# Reading a nanobody interface on a DjlA-like co-chaperone domain

The target is the co-chaperone DjlA N-terminal domain-containing protein from Bacillota, and the binder is a nanobody of 122 residues. Every structure and every binding effect here comes out of a model, not an experiment, so treat them all as predictions.

Target sequence: MFLNMLNERESKDFLELALIAMNINGIIKESEKAVFQTYKMETGLQDYELVGKDYNQLVTVFQASTKKVKKAIIIELAGVLDADEEVDENERKWIEKLGIDWGFRNTEIRKMVRWVEDFNDLLKEGYEYINNR

Starting nanobody: QVQLVESGGGLVQAGGSLRLSCAASGRTDLIMSMGWFRQAPGKERDIVAAILWSGGSTYYADSVKGRFTISRDNAKNTVYLQMNSLKPEDTAVYYCNAVLRSPGGGWIPVSWGQGTQVTVSS

A model of the two together, with the target as the first chain:
């Protein structure tokens, strides 16, 4: 988990941004709720009350953050969206827009998202080799 | 991947107690957190309680604080939900879940149990 690169303010704003990401399509809320609650507990923010910041406000406040933090956020958000076993086209476009708004090249963003998807697929495949035979 | 087997549900009178168990098998070394959700008829499945597998930090929904306790036994890869002072409003199907940690920092999908019915009669 790369969320340990975030300070407290960045962690709160990440939770706000993740809530927006999870709501892009009205996707199955149960698994995303579980992951989201885990993030809150892992960051020590289980009692933080979300204020519902909007997308543009969040993009702006993260401009002061390092490139490492912004990349960590993109990778973690891709992981949240991959939690339902696929990142659909709307979710992919949303993450790409976020990365472009933070000044990354589209190819760089696509590599990070693909890395998350490929890693999870390879991990599943490895477990299938071990567990099924 | 992690398989989850729930037990301990049933019918109980208001004011009574039940203890739910959820045993995990498979790659339990990847478990980051486990928890309980419940779904009452006509309602969405919602979180009841959760526990981090390392460090033991817990979360409880307001409706169950002080009445329910989540705990874990890492040696048995099992999480428990002790439900005391049960109310008819606690009637629901209770689902165990596990959130898994990928070694590379990505996420594996959430694993869910099949659910166990809890019915609290007045």
């Amino acid at each position: 988990m790369f969320l340990n690169m975030l300070n407290e303010r960045e962690s709160k704003d990440f939770l706000e941004l993740a809530l927006i990401a999870m709501n892009i399509n009205g996707i199955i809320k149960e698994s995303e709720k579980a992951v989201f609650q885990t993030y809150k507990m892992e960051t020590g923010l289980q009692d933080y009350e979300l204020v519902g910041k909007d997308y543009n406000q969040l993009v702006t406040v993260f401009q002061a953050s390092t490139k490492k933090v912004k990349k960590a956020i993109i990778i973690e958000l891709a992981g949240v969206l991959d939690a339902d076993e696929e990142v659909d086209e709307n979710e992919r476009k949303w993450i790409e827009k976020l990365g472009i708004d933070w000044g990354f090249r589209n190819t760089e963003i696509r590599k990070m998202v693909r890395w998350v998807e490929d890693f999870n697929d390879l991990l599943k495949e490895g477990y299938e080799y071990i567990n099924n035979r | 991947q992690v398989q989850l087997v729930e037990s301990g549900g049933g019918l109980v009178q208001a004011g009574g107690s039940l203890r739910l168990s959820c045993a995990a098998s498979g790659r339990t070394d990847l478990i980051m957190s486990m928890g309980w959700f419940r779904q009452a008829p006509g309602k969405e499945r919602d979180i009841v309680a959760a526990i981090l597998w390392s460090g033991g930090s817990t979360y409880y929904a307001d409706s169950v604080k002080g009445r329910f306790t989540i705990s874990r036994d890492n040696a048995k890869n099992t999480v428990y939900l002790q439900m005391n002072s049960l109310k008819p409003e606690d009637t629901a199907v209770y689902y165990c879940n596990a959130v898994l940690r990928s070694p590379g920092g990505g996420w594996i999908p959430v694993s869910w149990g099949q659910g166990t019915q809890v019915t609290v009669s007045s």

Both chains are numbered sequentially from their first residue, not by an antibody scheme.

## The site

What does the nanobody face? Mostly target helices, with Met1, Phe2 and Leu3 alongside. The surface mixes greasy residues (Met41, Val80, Ala83, Trp115, Phe119, Leu123, Tyr127) with charged ones (Glu30, Lys33, Glu42, Glu76, Lys124). In the starting model, binder framework residues Glu44 and Asp46 form salt bridges with target Lys33, and Arg45 forms one with target Glu30. CDR1 reaches Tyr127, Thr38 and Glu42, CDR2 covers Met41, and CDR3 lies along the helices. This start is the first incumbent; each mutant is compared with the incumbent of its moment.

## The CDR3 loop and the Met41 patch

Is the predicted effect of Asn97 to Lys with Ser102 to Glu on affinity positive, negative, or null? Both residues are in CDR3. Asn97 grazes target Ala34, and Ser102 packs against target Phe119.

Result: Negative, and by a large predicted margin; the incumbent stays. The model does not settle on a reliable placement for this mutant, so there are no contacts from which to explain the drop or to divide it between the two charged newcomers.

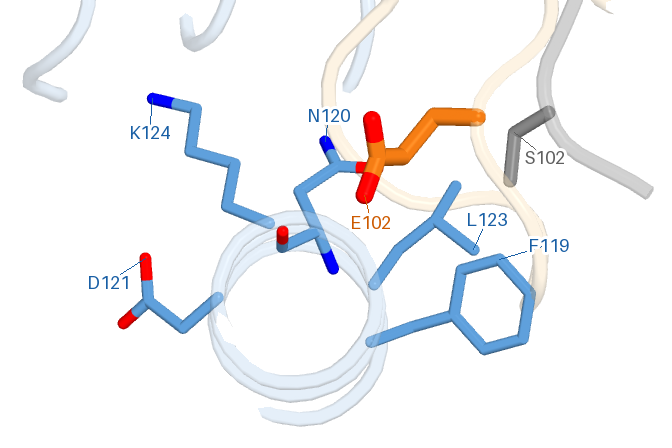
Ser102 to Glu laid onto the earlier design's pose, with the old side chain gray, the new one orange, and target residues including Phe119, Asn120 and Lys124 blue. Each close-up shows one of several predicted models, with close polar atoms joined by dashes; the description keeps to bonds found in a majority of the models.

Is the mutant with Leu52 to Tyr and Gly105 to Ala a weaker or stronger predicted partner for the target? Leu52, in CDR2, packs on target Met41 and Glu42. Gly105, in CDR3, only brushes Met1 and Glu76.

Result: Weaker, it appears, by a plain predicted margin; the incumbent stays. Tyr52 keeps both contacts and adds Thr38, while Ala105 reaches Phe2 and Trp115. Elsewhere, though, Met32 leaves Glu42, Tyr59 leaves Met41 and Ile108 leaves Leu123. The added bulk may cost more in neighboring contacts than it earns.

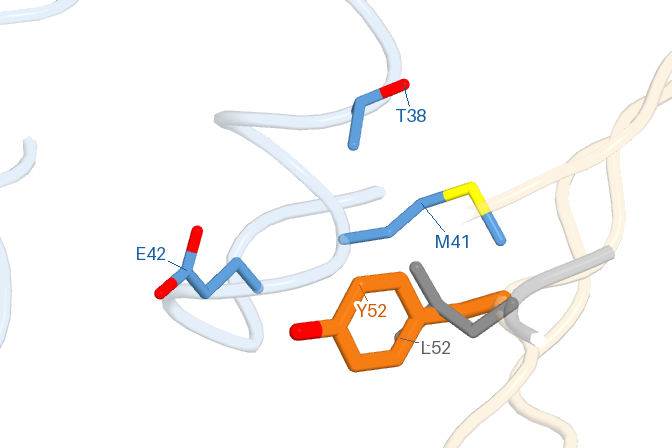
Leu52 to Tyr beside target residues Thr38, Met41 and Glu42.

Is predicted binding to the target worse or better with Leu52 to Thr and Gly105 to Phe? The old contacts are those just described: Leu52 on Met41 and Glu42, Gly105 lightly near Met1 and Glu76.

Result: Worse, plainly, in the prediction; the incumbent stays. Phe105 packs on Phe2, Ile75, Trp115 and Val116, a sizable greasy gain. Yet the shorter, more polar Thr52 keeps only Met41, and Trp107 loses its backbone hydrogen bond to Asn120. Those losses plausibly outweigh the gain, though the edits are not separated.

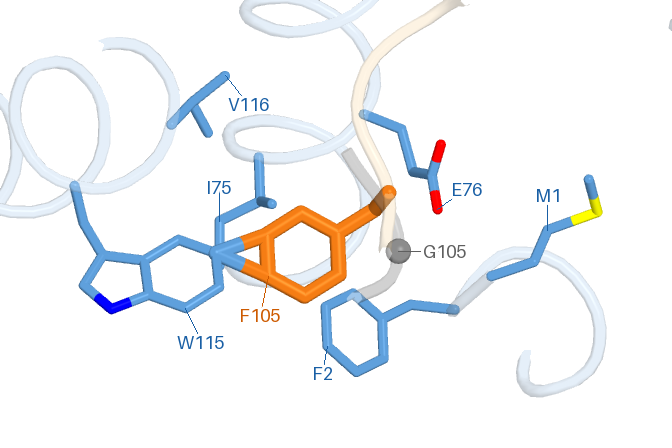
Gly105 to Phe among target residues Phe2, Ile75, Trp115 and Val116.

## The Tyr127 edge and the center of CDR3

How does the mutant with Arg27 to Trp and Pro109 to Val stack up against the incumbent on predicted binding? Arg27, in CDR1, packs on target Tyr127. Pro109, in CDR3, just grazes Ala83.

Result: Roughly level, so the incumbent stays. Trp27 holds Tyr127 and adds Lys124; Val109 still only grazes Ala83. Trp107 meanwhile gives up Met1 and Tyr39 for Phe119 and Asn120, and Ile108 picks up Val35. Gains and losses may simply cancel.

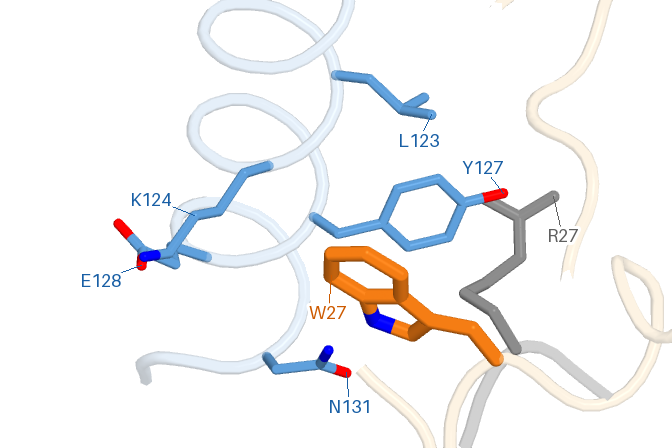
Arg27 to Trp beside target residues Leu123, Lys124 and Tyr127.

Is the predicted effect of Ser33 to Gly, Leu52 to Tyr, Gly104 to Leu and Gly106 to Arg on affinity positive, negative, or null? Ser33, in CDR1, packs on and hydrogen-bonds to target Thr38. Leu52 packs on Met41 and Glu42. The two CDR3 glycines make only light contact, Gly104 near Phe2, Trp115 and Phe119, Gly106 near Asn120.

Result: Negative, with a large predicted loss; the incumbent stays. No dependable placement emerges. Gly33 has no side chain to bond with Thr38, which may contribute, but four edits arrive together and none can be singled out.

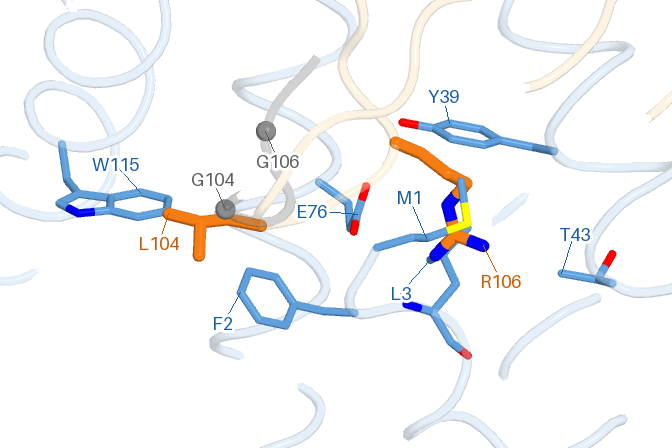
Gly106 to Arg and Gly104 to Leu laid onto the earlier design's pose, near target residues Phe2, Tyr39, Glu76 and Trp115.

Is the mutant with Ala50 to Trp, Thr58 to Tyr, Val99 to Met and Val110 to Ile a weaker or stronger predicted partner? In CDR2, Ala50 packs on target Met41 and Thr58 skims Met41 and Gln46. In CDR3, Val99 packs on Ala34 and Thr38, and Val110 on Ser31 and Ala34.

Result: Much weaker, it appears; the incumbent stays. Again the model commits to no clear pose. All four side chains grow, so crowding is a reasonable suspicion, but no contacts are available to test it.

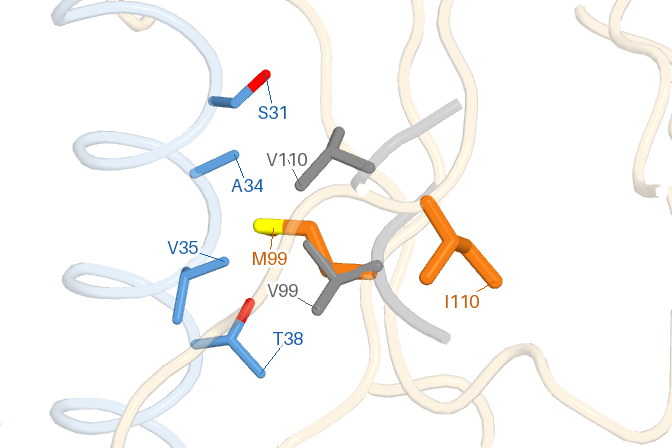
Val110 to Ile and Val99 to Met laid onto the earlier design's pose, near target residues Ser31, Ala34, Val35 and Thr38.

Is predicted binding worse or better with Leu30 to Phe, Tyr59 to Glu, Trp107 to Phe and Ile108 to Val? Leu30 packs on target Tyr127, Tyr59 on Gln37 and Met41, and Ile108 on Leu123. Trp107 is the busiest: it packs on Met1, Tyr39 and Gly79, hydrogen-bonds to Tyr39 and Glu76, and makes a backbone hydrogen bond to Asn120.

Result: Neither; the prediction is about unchanged, and the incumbent stays. Phe30 finds no lasting contact, Phe107 keeps only Gly79, and Val108 merely grazes Ala83. Glu59, however, forms a salt bridge with Lys40, as opposite charges can, and packs on Met41 and Gln46. That may offset part of the loss.

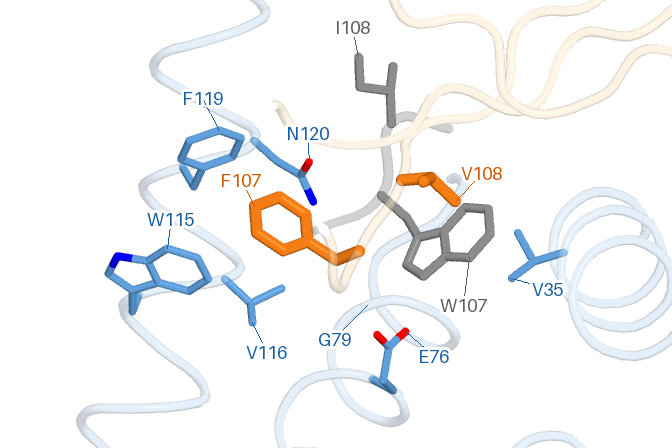
Trp107 to Phe and Ile108 to Val near target residues Val35, Gly79, Phe119 and Asn120.

How does the mutant with Arg27 to Ile, Gly106 to Pro, Trp107 to Leu and Pro109 to Ile stack up on predicted binding? Arg27 packs on target Tyr127, Gly106 and Pro109 make only light contact with Asn120 and Ala83 respectively, and Trp107 has the broad set of contacts just listed.

Result: Ahead of the incumbent, plainly, in the prediction; all four edits carry forward. Ile27 keeps Tyr127. Pro106 packs on Trp115, Val116 and Phe119, while Leu107 retains the backbone bond to Asn120 and packs on Asn120, Leu123 and Lys124. Ile109 packs on Lys124, and Ile108 now reaches Val35, Val80 and Ala83. More greasy contact along the helices is the likely reason, shared among the edits.

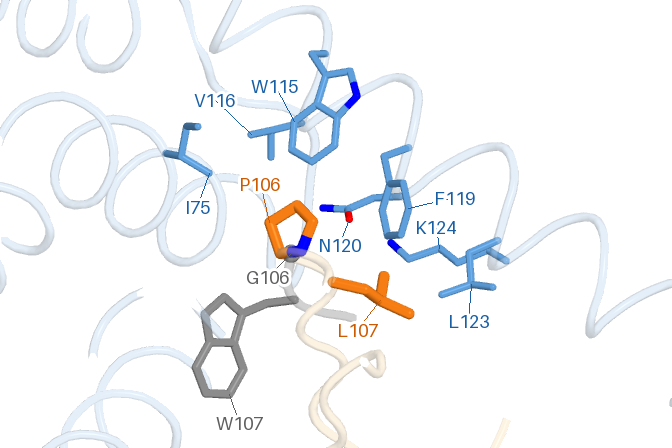
Trp107 to Leu and Gly106 to Pro among target residues Trp115, Val116, Phe119, Asn120 and Leu123.

## CDR2 and the Gln37 and Glu42 side

Is the predicted effect of Ala50 to Met, Tyr59 to Phe, Ser102 to Leu and Val110 to Glu on affinity positive, negative, or null? Ala50 packs on target Met41, Tyr59 on Gln37 and Met41, and Val110 on Ser31. Ser102 now only grazes Phe119 and Leu123.

Result: Negative, plainly; the incumbent stays. Met50 adds Gln37, Leu102 packs on Phe119 and Leu123, and Phe59 and Glu110 keep their predecessors' partners. But Leu107 loses its backbone bond to Asn120 and its packing on Lys124, and Ile108 leaves Val80. Disturbance of that CDR3 stretch may be the cost, whichever edit causes it.

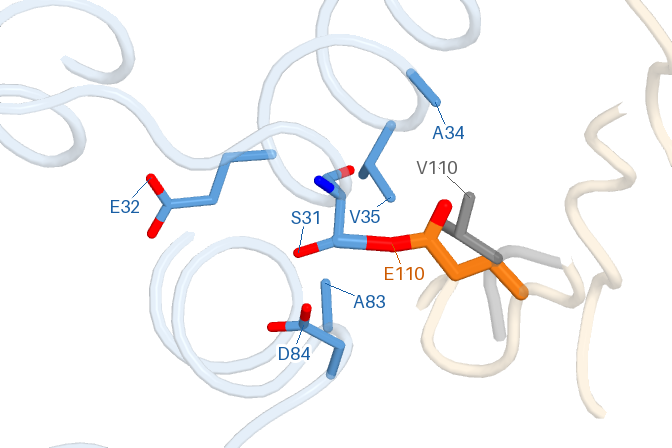
Val110 to Glu near target residues Ser31, Glu32, Ala34 and Asp84.

Is the mutant with Ile27 to Met and Tyr59 to Ser a weaker or stronger predicted partner? Ile27 packs on target Tyr127, and Tyr59 packs on Gln37 and Met41.

Result: Stronger, it appears, by a plain margin; both edits carry forward. Met27 still packs on Tyr127. Ser59 hydrogen-bonds to Gln37 and stays against Met41, a sensible polar match. Met32 also regains Met1, and Gly105 gains a backbone-to-backbone hydrogen bond with Met1. The two edits' shares are unknown.

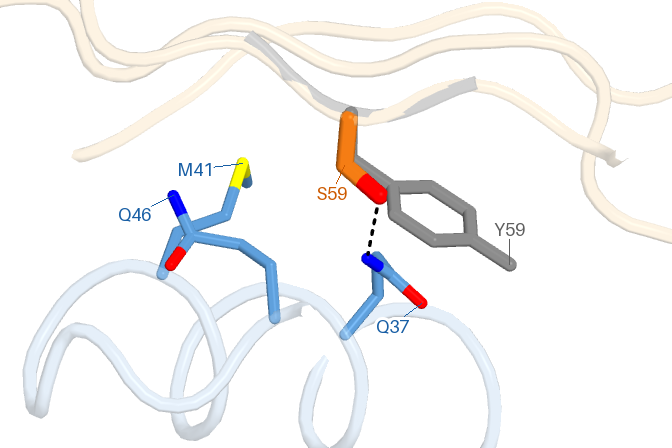
Tyr59 to Ser beside target residues Gln37, Met41 and Gln46.

Is predicted binding worse or better with Gly105 to Val and Val110 to Pro? Gly105 holds that new backbone bond with target Met1, and Val110 packs on Ser31.

Result: Much worse in the prediction; the incumbent stays. Val105 packs on Trp115 and Phe119, and Pro110 on Ser31, Val35 and Ala83. In exchange the Met1 bond disappears, Arg101 loses its salt bridge with Glu42, and Pro106 leaves Val116 and Phe119. Lost polar anchoring is a plausible reason, despite the extra greasy contact.

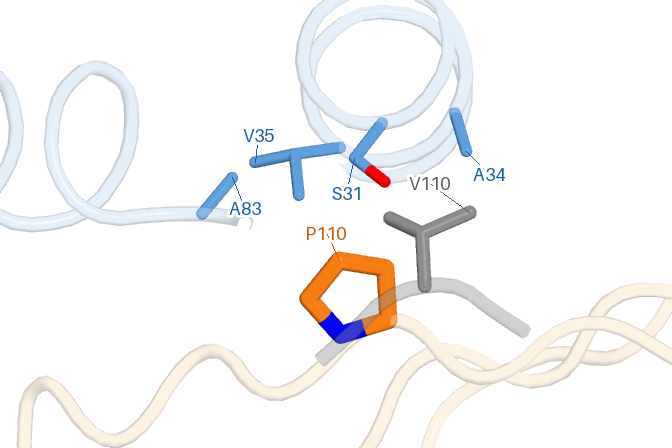
Val110 to Pro among target residues Ser31, Ala34, Val35 and Ala83.

How does the mutant with Met32 to Ser and Ser57 to Lys stack up against the incumbent on predicted binding? Met32, in CDR1, packs on target Met1, Thr38 and Glu42. Ser57, in CDR2, hydrogen-bonds to Gln46.

Result: Ahead of it, plainly; both edits carry forward. Ser32 trades its packing for a hydrogen bond to Glu42, and a small polar residue plausibly suits that acidic partner better. Lys57 gives up the Gln46 bond and only skims Met41, Gly44 and Gln46, so the contacts do not show what it contributes.

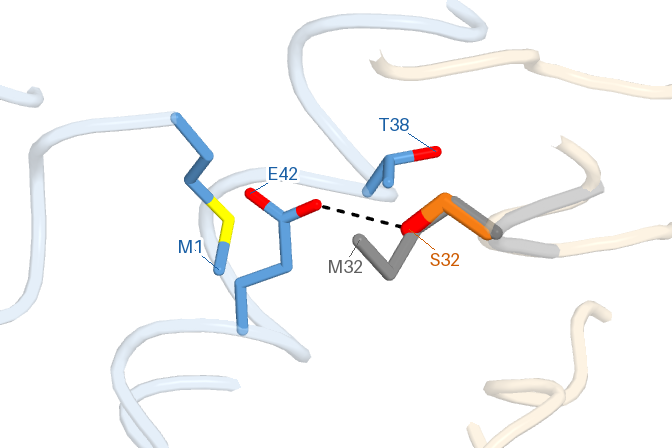
Met32 to Ser beside target residues Met1, Thr38 and Glu42.

## The CDR3 ridge along Asn120 and Val80

Is the predicted effect of Leu30 to Gly with Leu107 to Phe on affinity positive, negative, or null? Leu30 packs on target Tyr127. Leu107 packs on Asn120, Leu123 and Lys124 and makes its backbone bond to Asn120.

Result: Negative, plainly; the incumbent stays. Gly30 has no side chain to offer Tyr127. Phe107 adds packing on Phe119 and Tyr127 but loses the Asn120 bond. The backbone bond to Met1 passes from Gly105 to Pro103. Losing Leu30's greasy contact may matter, but the pair is not separated.

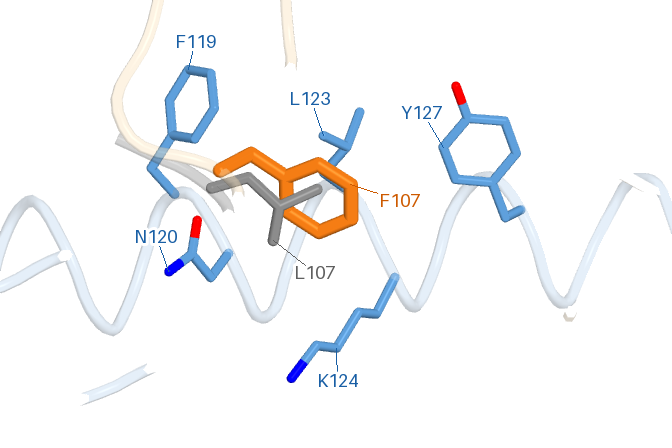
Leu107 to Phe among target residues Phe119, Asn120, Leu123, Lys124 and Tyr127.

Is the mutant with Lys57 to Gly and Ile108 to Pro a weaker or stronger predicted partner? Lys57 skims target Met41, Gly44 and Gln46, while Ile108 packs on Val35, Gly79, Val80 and Ala83.

Result: Much weaker, it appears; the incumbent stays. Gly57 still skims Met41 and Gln46. Pro108 keeps Val35 and Gly79 only, and the backbone bonds from Leu107 to Asn120 and between Ser102 and Met1 both vanish. The smaller greasy contact at 108 likely contributes.

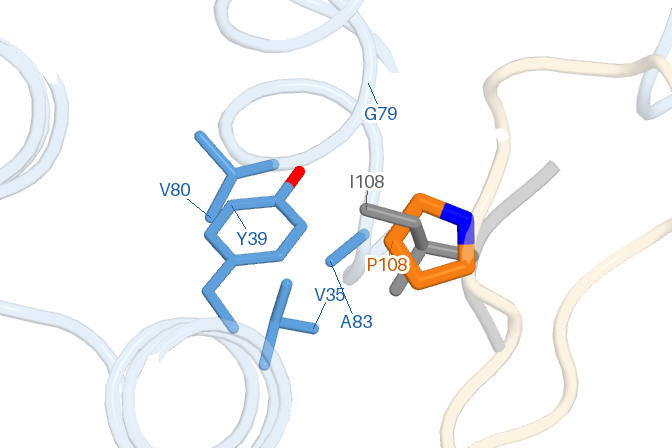
Ile108 to Pro near target residues Val35, Gly79, Val80 and Ala83.

Is predicted binding worse or better with Leu30 to Gln, Arg101 to Ser, Pro106 to Glu and Leu107 to Ser? Leu30 packs on target Tyr127. Arg101 packs on Met1 and forms salt bridges with Glu42 and Glu76. Pro106 packs on Trp115, Val116 and Phe119, and Leu107 keeps its contacts with Asn120, Leu123 and Lys124.

Result: Much worse in the prediction; the incumbent stays. Gln30 hydrogen-bonds to Tyr127, and Ser107 to Asn120, but Ser101 keeps only Met1 and Glu106 loses Val116. Both backbone bonds with Met1, from Ser102 and Gly105, go too. Uncharged Ser101 cannot replace the salt bridges, a likely part of the loss.

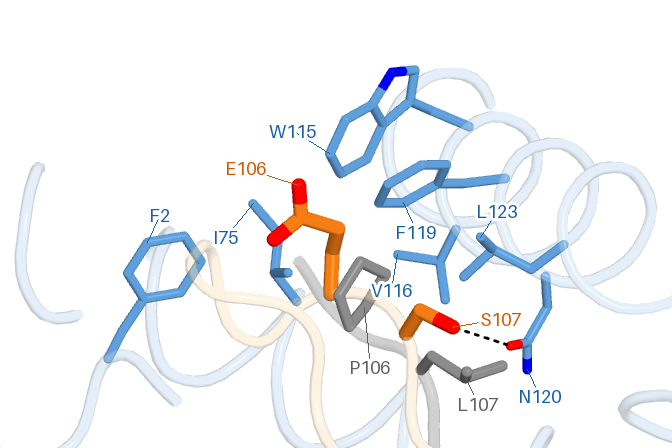
Pro106 to Glu and Leu107 to Ser among target residues Trp115, Val116, Phe119 and Asn120.

The overall best is therefore the mutant that introduced Ser32 and Lys57, predicted to bind far better than the start.

Final nanobody: QVQLVESGGGLVQAGGSLRLSCAASGMTDLISSMGWFRQAPGKERDIVAAILWSGGKTSYADSVKGRFTISRDNAKNTVYLQMNSLKPEDTAVYYCNAVLRSPGGPLIIVSWGQGTQVTVSS

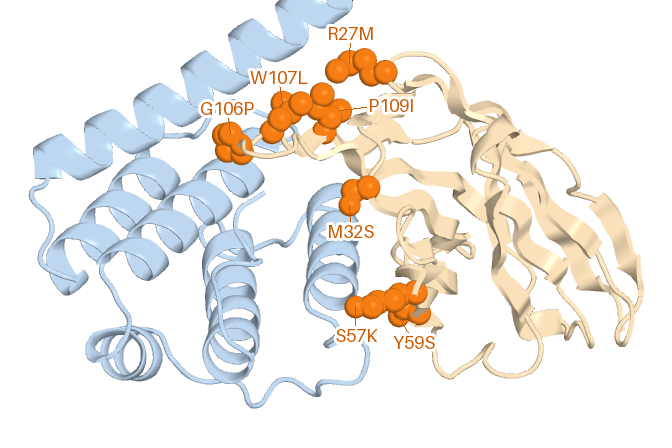
The whole final complex, target pale blue and binder pale orange, with the side chains that differ from the start shown as orange spheres.

## What this target wants from a binder

Which positions carry the predicted interface? CDR3 from 105 to 109 does much of the work. The predictions favor Pro106, Leu107, Ile108 and Ile109 as a compact greasy run against Trp115, Val116, Phe119, Leu123, Val80 and Ala83, with a backbone bond to Asn120. Proline at 108 and polar residues at 106 and 107 appear only in mutants that fare much worse. Gly105 seems best left alone: Ala, Phe and Val each arrive with a loss, always in company.

What belongs elsewhere? Arg101 suits acidic Glu42 and Glu76, and small polar serines suit Glu42 from position 32 and Gln37 from position 59. A greasy residue at 27 suits Tyr127. Leu30 does too, since Gly and Gln there accompany losses, though Phe comes out level. Leu52 and Ala50 hold the Met41 patch, and none of their replacements helps.

What should be avoided? Extra contact bought by disturbing the polar bonds to Met1, Asn120 or Glu42. Because every mutant combines edits, these remain leanings of the predictions, not isolated effects.